# Editing a minibinder against a YokE-like PH domain

How do you hold on to a surface that is both greasy and charged? That was the problem posed by this site on a YokE-like PH domain-containing protein from Mycoplasma, where a helix and a neighboring strand mixed leucines, isoleucines and alanines with lysines, arginines and aspartates. Covering hydrocarbon generally pays, while covering a charge without offering it a partner costs.

Here is the target, possibly one domain of the full protein: MKTKQQIINDLKTNLSDHIDLIDKKEFESLVKFFFDNEEIVELLVVGIENQAWLITLTNQRIFFVKKHNLYNNIIQQYGLEQLKDLRLSSLADQANLTFILNNDQTIRAEEISLNQAQSLAKKIARAHISWMSEINNKVIKPK

And here is the starting minibinder, 63 residues long: NELFRLAKVREKLEERMEGYERIVDFAVADIEDEEEAERRAEEMRERFRKRLPKDAEEILNDL

The two are predicted to dock like this:
């Protein structure tokens, strides 16, 4: 299990200087504000509407992050409980993942290898199921 | 118009059940033993079924 600082260090290493997708310091601040039991499960750069976005999957949420300007990111976040459906479409070794939320909003992630899409879909599915079980079981009955 | 509201809740629950089935399929897709995969998938479906009353409540509150 990685600490929040180890995750931040991995982001600095894994994000290429040639792809300036996010403001790293702003994103590091977001990671520091994760809930105490929230951990990053996966990071993947995808295309959404012909722009590069960073998907950040945690055990509780999915973030879509894109650089807005030199100092700010656009951050969209969704609790895993908001995911109604997940669809994978592929041709040869290329794939798209479509996220369908409870309010019928859709997000289509493109420019993903089939192996990356399959791996991410599995991780999202397992995190979703685990999170739904956890929030259903967190009833505390005081005496 | 209580019957209309209940029919709408049922419709949206069916959509969530269809989506959840695909999510379960992703979660077990890498399990080579078909019997184990189905056993694991059914456990996951049971977790979904336990949430149905809460899901119905959420849908009704959003109408």
């Amino acid at each position: 299990m990685k600490t929040k600082q180890q995750i931040i260090n991995d982001l600095k290493t894994n994000l290429s200087d040639h792809i300036d997708l996010i403001d790293k310091k702003e994103f590091e601040s977001l990671v520091k504000f994760f809930f105490d039991n929230e951990e990053i499960v996966e990071l993947l750069v995808v295309g959404i509407e012909n722009q590069a976005w960073l998907i950040t999957l945690t055990n509780q949420r999915i973030f879509f992050v894109k650089k807005h300007n030199l100092y700010n990111n656009i951050i969209q976040q969704y609790g895993l409980e908001q995911l109604k459906d997940l669809r994978l479409s592929s041709l040869a070794d290329q794939a798209n993942l479509t996220f369908i939320l409870n309010n019928d909003q859709t997000i289509r992630a493109e420019e993903i290898s089939l192996n990356q899409a399959q791996s991410l879909a599995k991780k999202i599915a397992r995190a979703h199921i685990s999170w739904m079980s956890e929030i259903n079981n967190k009833v505390i009955k005081p005496k | 118009n209580e019957l209309f509201r209940l029919a709408k809740v049922r419709e949206k629950l069916e959509e969530r059940m269809e989506g959840y089935e695909r999510i379960v399929d992703f979660a077990v897709a890498d399990i080579e033993d078909e019997e184990e995969a189905e056993r694991r998938a059914e456990e996951m479906r049971e977790r979904f079924r336990k949430r149905l009353p809460k899901d119905a409540e959420e849908i009704l509150n959003d109408l």

The binder met the site with two helices and the loop between them. Each candidate was compared with the template, meaning the best design up to that point. Every structure and outcome here came from computational prediction and an assessment of the modelled interface, not from measurement.

## G19H

Relative to the template, G19H was predicted to bind far worse. The binder's G19, in helix 1, had only grazed the target's K84 and D85, and with histidine the complex could not be modelled confidently. Glycine lets a helix lie close to its partner, so I suspect there was no room for a ring.

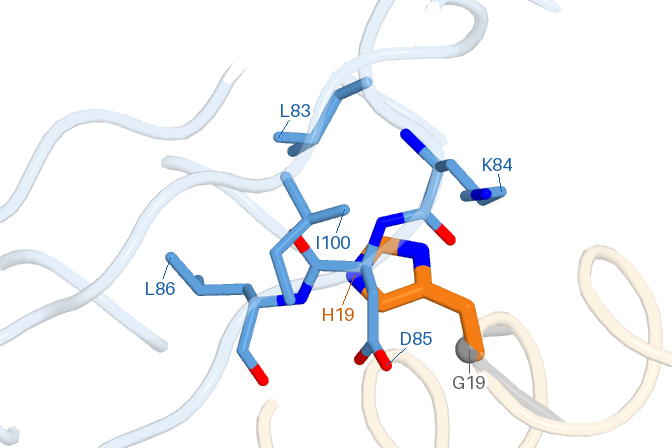
G19H laid onto the template's pose near the target's K84, D85 and L86, with the old residue gray, the new one orange and the target blue. Here and below, any dashes link polar atoms that lie close in one sampled model; the description keeps to bonds found in a majority of the models.

## A27V

With A27V, predicted binding was severely compromised. Alanine, late in helix 1, had rested on the target's A125 and made a backbone hydrogen bond to its R126. Valine gave no reliable pose, perhaps because its two extra methyl groups held the helices apart.

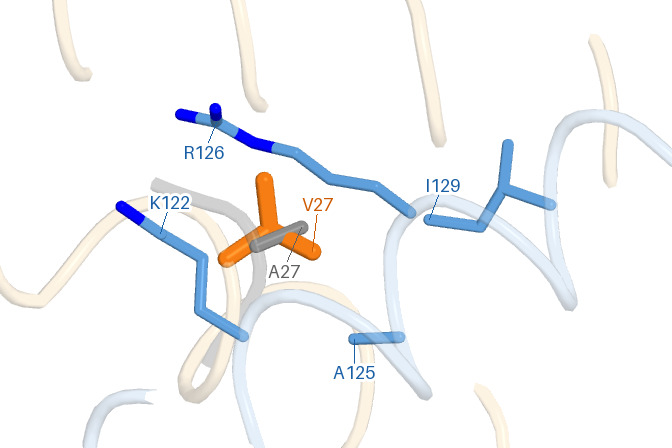
A27V laid onto the template's pose, beside the target's A125 and R126.

## I23F

Predicted binding with I23F worsened sharply. This helix 1 isoleucine had nestled among the target's L83, A125, H128 and I129, and the candidate found no convincing placement. Phenylalanine is hydrophobic too, so the likely trouble was its large, rigid shape.

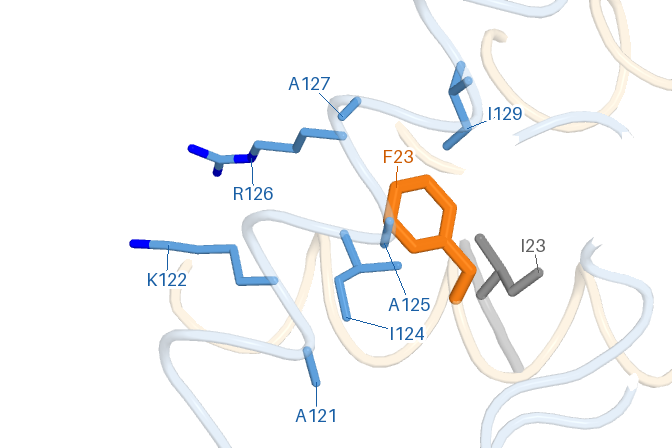
I23F laid onto the template's pose, near the target's A125, R126 and I129.

## E15R

Per the model, binding after E15R moved steeply downward. The helix 1 glutamate had formed a salt bridge with the target's K84 while lying near the like-charged D104. Arginine might have paired with D104, but no dependable complex emerged. Trading attraction to K84 for repulsion may have outweighed any gain.

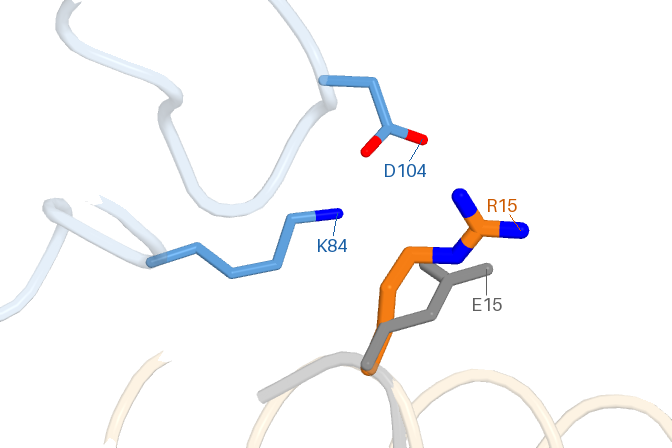
E15R laid onto the template's pose, with the target's K84 and D104.

## F26L

Relative to the template, F26L was predicted to bind better. Phenylalanine, in helix 1, had lain against the target's L86, L88 and A121, and leucine kept those same partners. The contacts alone therefore did not explain the gain, although a smaller aliphatic side chain may have settled more comfortably into that nonpolar patch. F26L entered the template.

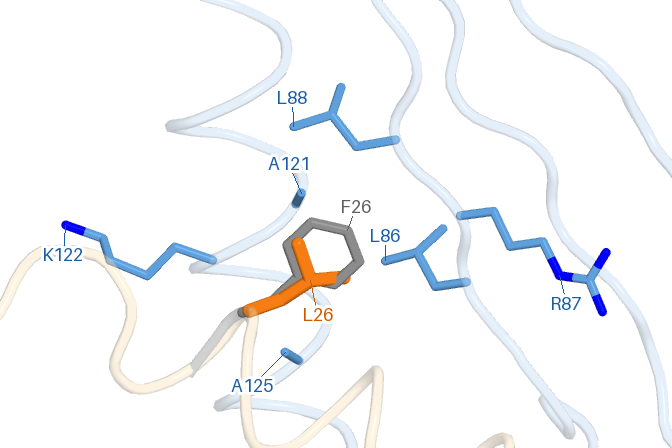
F26L with the target's L86, L88 and A121.

## I23L

With I23L, predicted binding was compromised. Leucine still reached the target's A125 and H128 from helix 1, but lost L83 and I129. Notice that the atoms were the same and only the branch point had moved. Taken with the phenylalanine result, this suggested a pocket sensitive to shape.

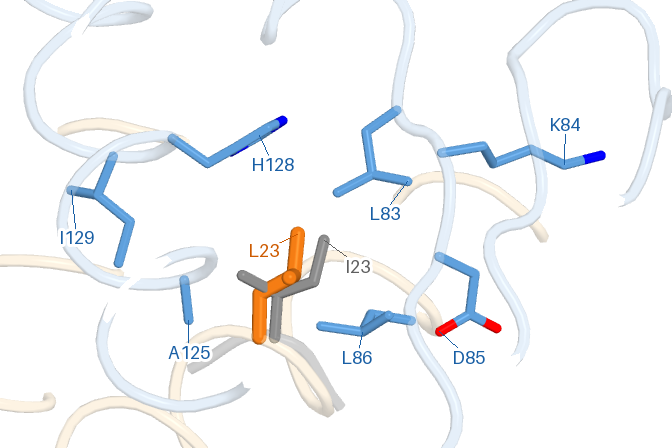
I23L among the target's L83, A125, H128 and I129.

## A27P

Predicted binding with A27P worsened drastically. Where alanine had met the target's A125 and R126, proline left the binder without a trustworthy pose. Proline lacks the amide hydrogen a helix needs and, like valine, adds bulk beside the backbone. Either could have spoiled this close approach.

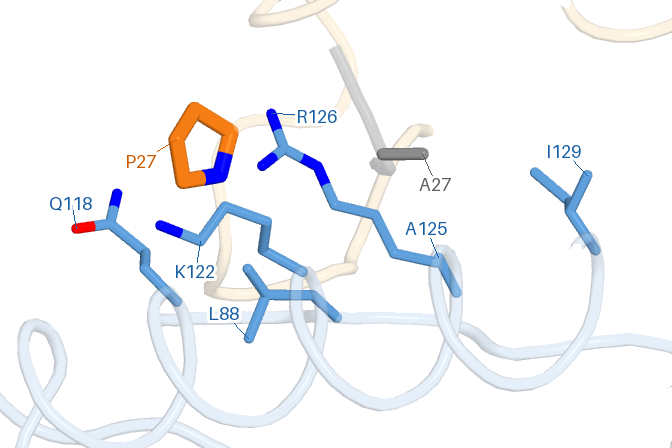
A27P laid onto the template's pose, near the target's A125 and R126.

## L26I

Per the model, binding after L26I moved far downward. Leucine had touched the target's L86, L88 and A121, whereas isoleucine held no lasting contact. The whole pose shifted, and the binder's I23 and D30 lost their packing against the target's H128 and K122, respectively. Branching right next to the backbone apparently did not suit this spot.

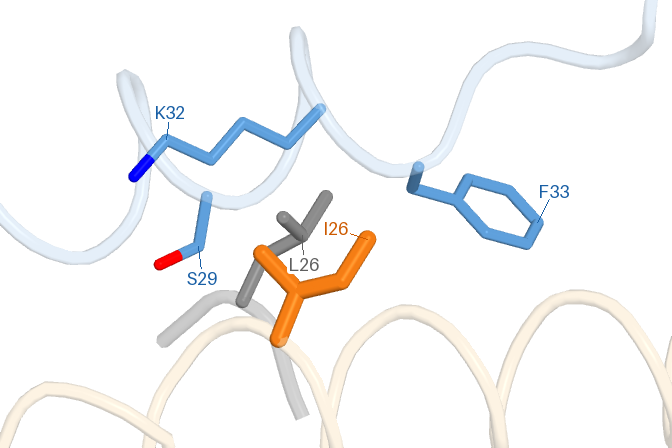
L26I, with the old binder laid onto the new pose and the target's S29, K32 and F33 drawn.

## E58L

Relative to the template, E58L was predicted to bind far worse. Neither glutamate nor leucine at this helix 2 position kept a consistent contact with the target, so the contacts offered no explanation.

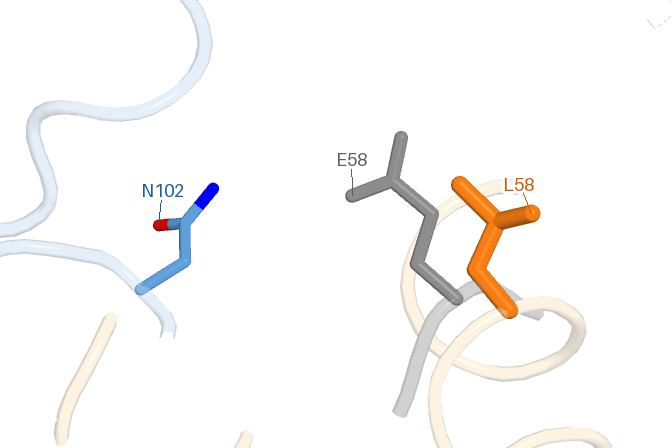
E58L with the target's N102.

## L26N

With L26N, predicted binding was badly compromised. Leucine's contacts with the target's L86, L88 and A121 gave way to an uncertain pose. Asparagine has a similar outline, but its amide needs hydrogen bonds that those hydrocarbon side chains could not have supplied.

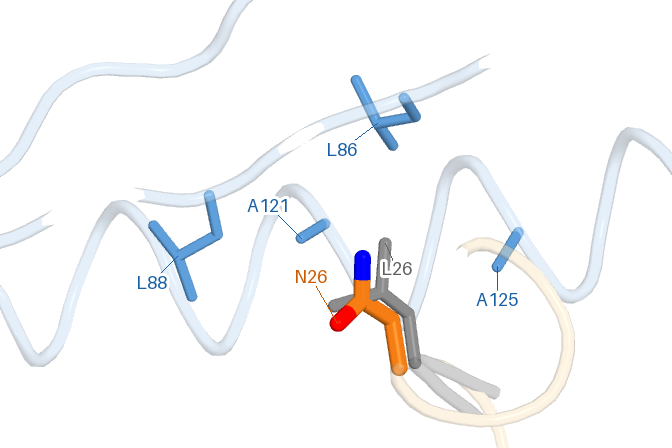
L26N laid onto the template's pose, facing the target's L86, L88 and A121.

## D30N

Predicted binding with D30N worsened greatly. From the binder's loop, aspartate had leaned on the target's K122 and formed salt bridges with both K122 and R126. Asparagine, nearly the same size but neutral, gave no credible complex, which pointed to a need for the charge.

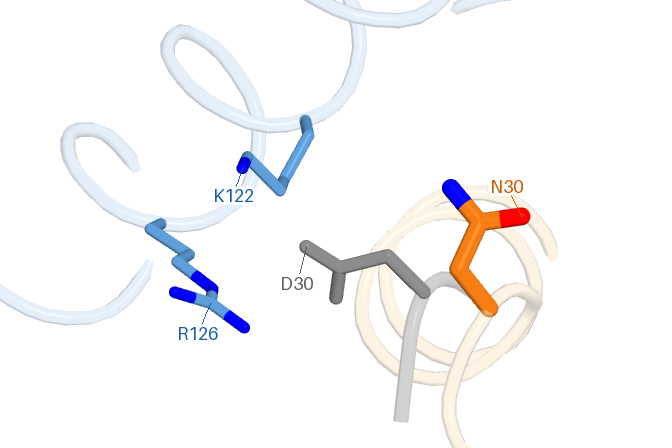
D30N laid onto the template's pose, with the target's K122 and R126.

## I23Q

Per the model, binding after I23Q dropped a long way. The candidate could not be placed with confidence. Glutamine would have brought a polar amide into the largely nonpolar pocket formed by the target's L83, A125, H128 and I129, presumably losing both isoleucine's shape and its hydrophobic character.

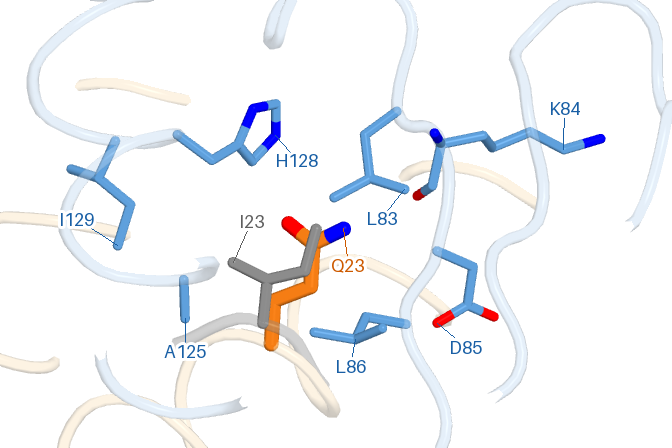
I23Q laid onto the template's pose, among the target's L83, A125, H128 and I129.

## D30E

Relative to the template, D30E was predicted to bind far worse. Glutamate preserved the loop's negative charge, yet no reliable pose remained. So charge alone was not enough. Bridging the target's K122 and R126 seemed to require aspartate's shorter reach as well.

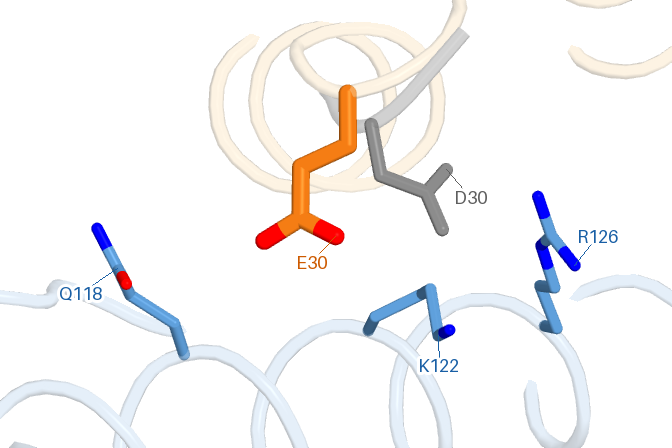
D30E laid onto the template's pose, near the target's K122 and R126.

## R47I

With R47I, predicted binding was improved. In the template, this helix 2 arginine had rested on the target's I129. Isoleucine kept that contact, added M132 and S133, and made a backbone hydrogen bond to the target's N136. A compact hydrophobe probably suited this stretch better than a long cation with no salt bridge to the target. R47I joined F26L in the template.

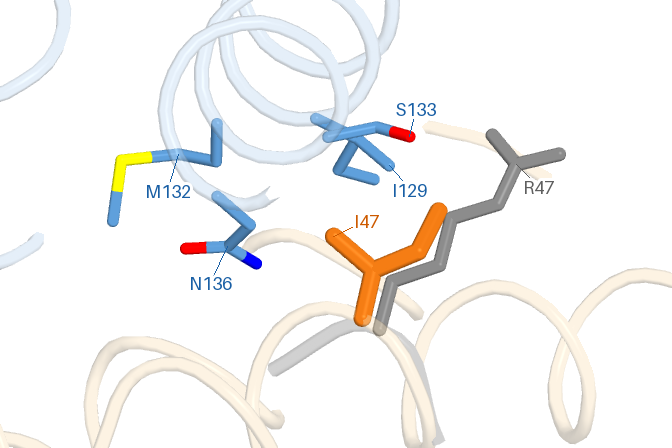
R47I with the target's I129, M132, S133 and N136.

## L26D

Predicted binding with L26D worsened severely. In this template, leucine had lain against the target's L86 and A121, and aspartate produced no believable pose. As with asparagine, the likely cost was pulling a polar group out of water to face hydrocarbon, this time with a full charge.

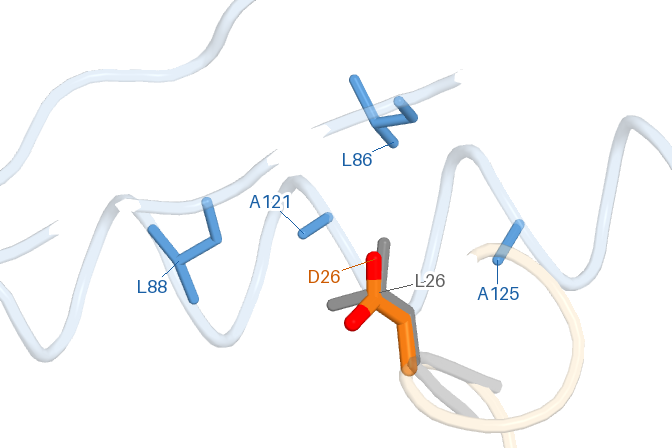
L26D laid onto the template's pose, facing the target's L86, L88 and A121.

## L26M

Per the model, binding after L26M moved neither appreciably up nor down. Methionine kept the target's L86 and exchanged A121 for R87. Like leucine, it is nonpolar, nonaromatic and unbranched next to the backbone, which may be why it was tolerated. The template kept leucine.

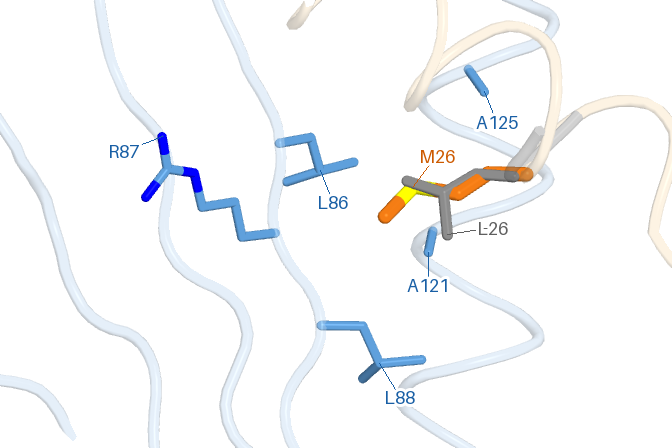
L26M with the target's L86, R87 and A121.

## F48Y

Relative to the template, F48Y was predicted to bind better. The helix 2 ring still covered the target's H128, I129 and M132, and the tyrosine added a hydrogen bond to H128. Elsewhere, the binder's I23 gained the packing against the target's D85 that its R22 lost, and its R51 reached the target's I135 and N136. The hydroxyl plausibly helped by adding a polar partner without sacrificing nonpolar contact. F48Y was carried forward.

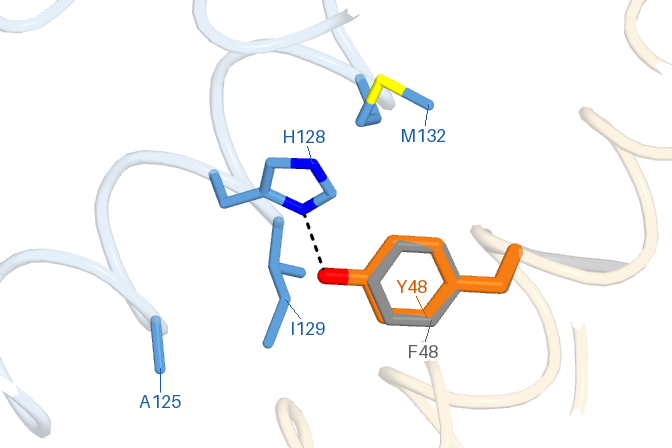
F48Y with the target's H128, I129 and M132.

## K50N

With K50N, predicted binding was essentially untouched. Lysine and asparagine alike only brushed the target's N136 from helix 2, so there was probably little to gain or lose. The template kept lysine.

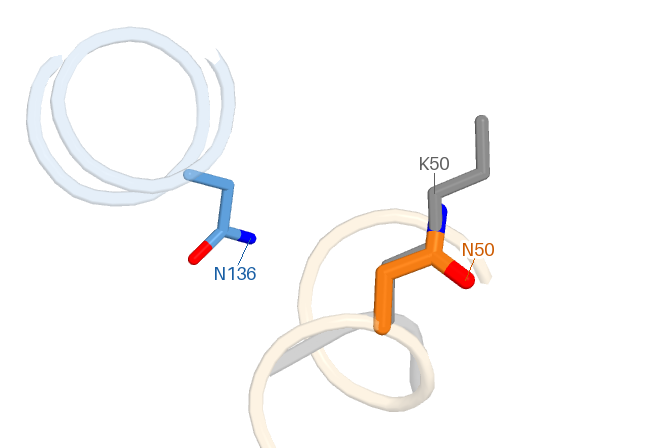
K50N beside the target's N136.

## R51E

Predicted binding with R51E worsened. The helix 2 arginine had stretched along the target's M132, I135 and N136, while glutamate reached only M132. The binder's I47 also lost its backbone hydrogen bond to N136, its Y20 lost M132, and packing on the target's D85 passed from I23 back to R22. Lost reach was a plausible cause, though this edit could not separate length from charge.

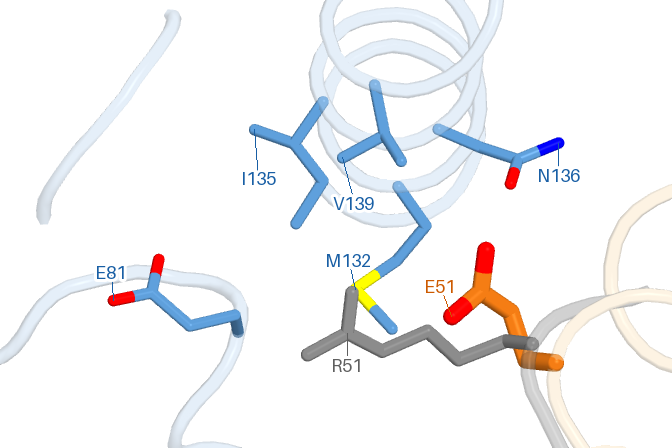
R51E with the target's M132, I135 and N136.

## What this target wanted

The best design carried F26L+R47I+F48Y. It was predicted to bind far better than the start, with a confidently modelled interface.

Here is its sequence: NELFRLAKVREKLEERMEGYERIVDLAVADIEDEEEAERRAEEMREIYRKRLPKDAEEILNDL

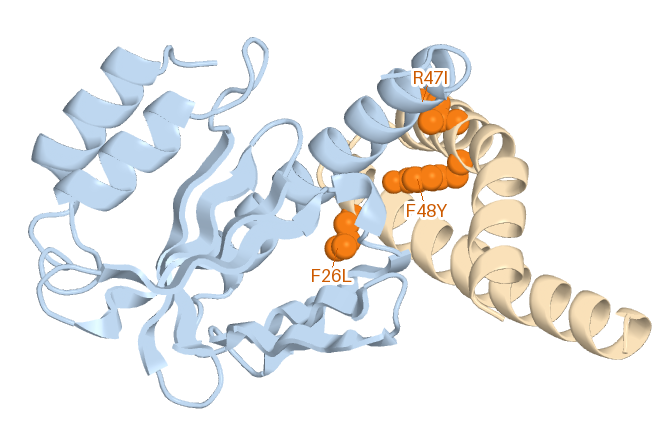
The final complex, with the target pale blue, the binder pale orange and the side chains that differ from the start as orange spheres.

So what did the predictions favor? On the binder's helix 1, they favored closely fitted nonpolar side chains: isoleucine at 23 against the target's A125, H128 and I129, and leucine, or about equally methionine, at 26 by the target's L86. Glycine at 19 and alanine at 27 beat the bulkier replacements tried. In the loop, they favored aspartate at 30, bridging the target's K122 and R126. Glutamate also beat arginine at 15, although its salt bridge was absent from the final model.

On helix 2, the predictions favored isoleucine at 47, tyrosine at 48 and the long arginine at 51, all gathered around the target's M132, with the tyrosine hydrogen-bonded to the target's H128. Position 50 accepted asparagine, whereas leucine at 58 fared badly for reasons the contacts did not reveal.

The things to avoid, by these predictions, were added bulk at 19 and 27, polar groups at 23 and 26, and charge reversals at 15 and 51. Even swaps that looked conservative, such as I23L, L26I and D30E, lowered predicted binding, which suggested that this site needed the right shape and reach along with the right chemistry.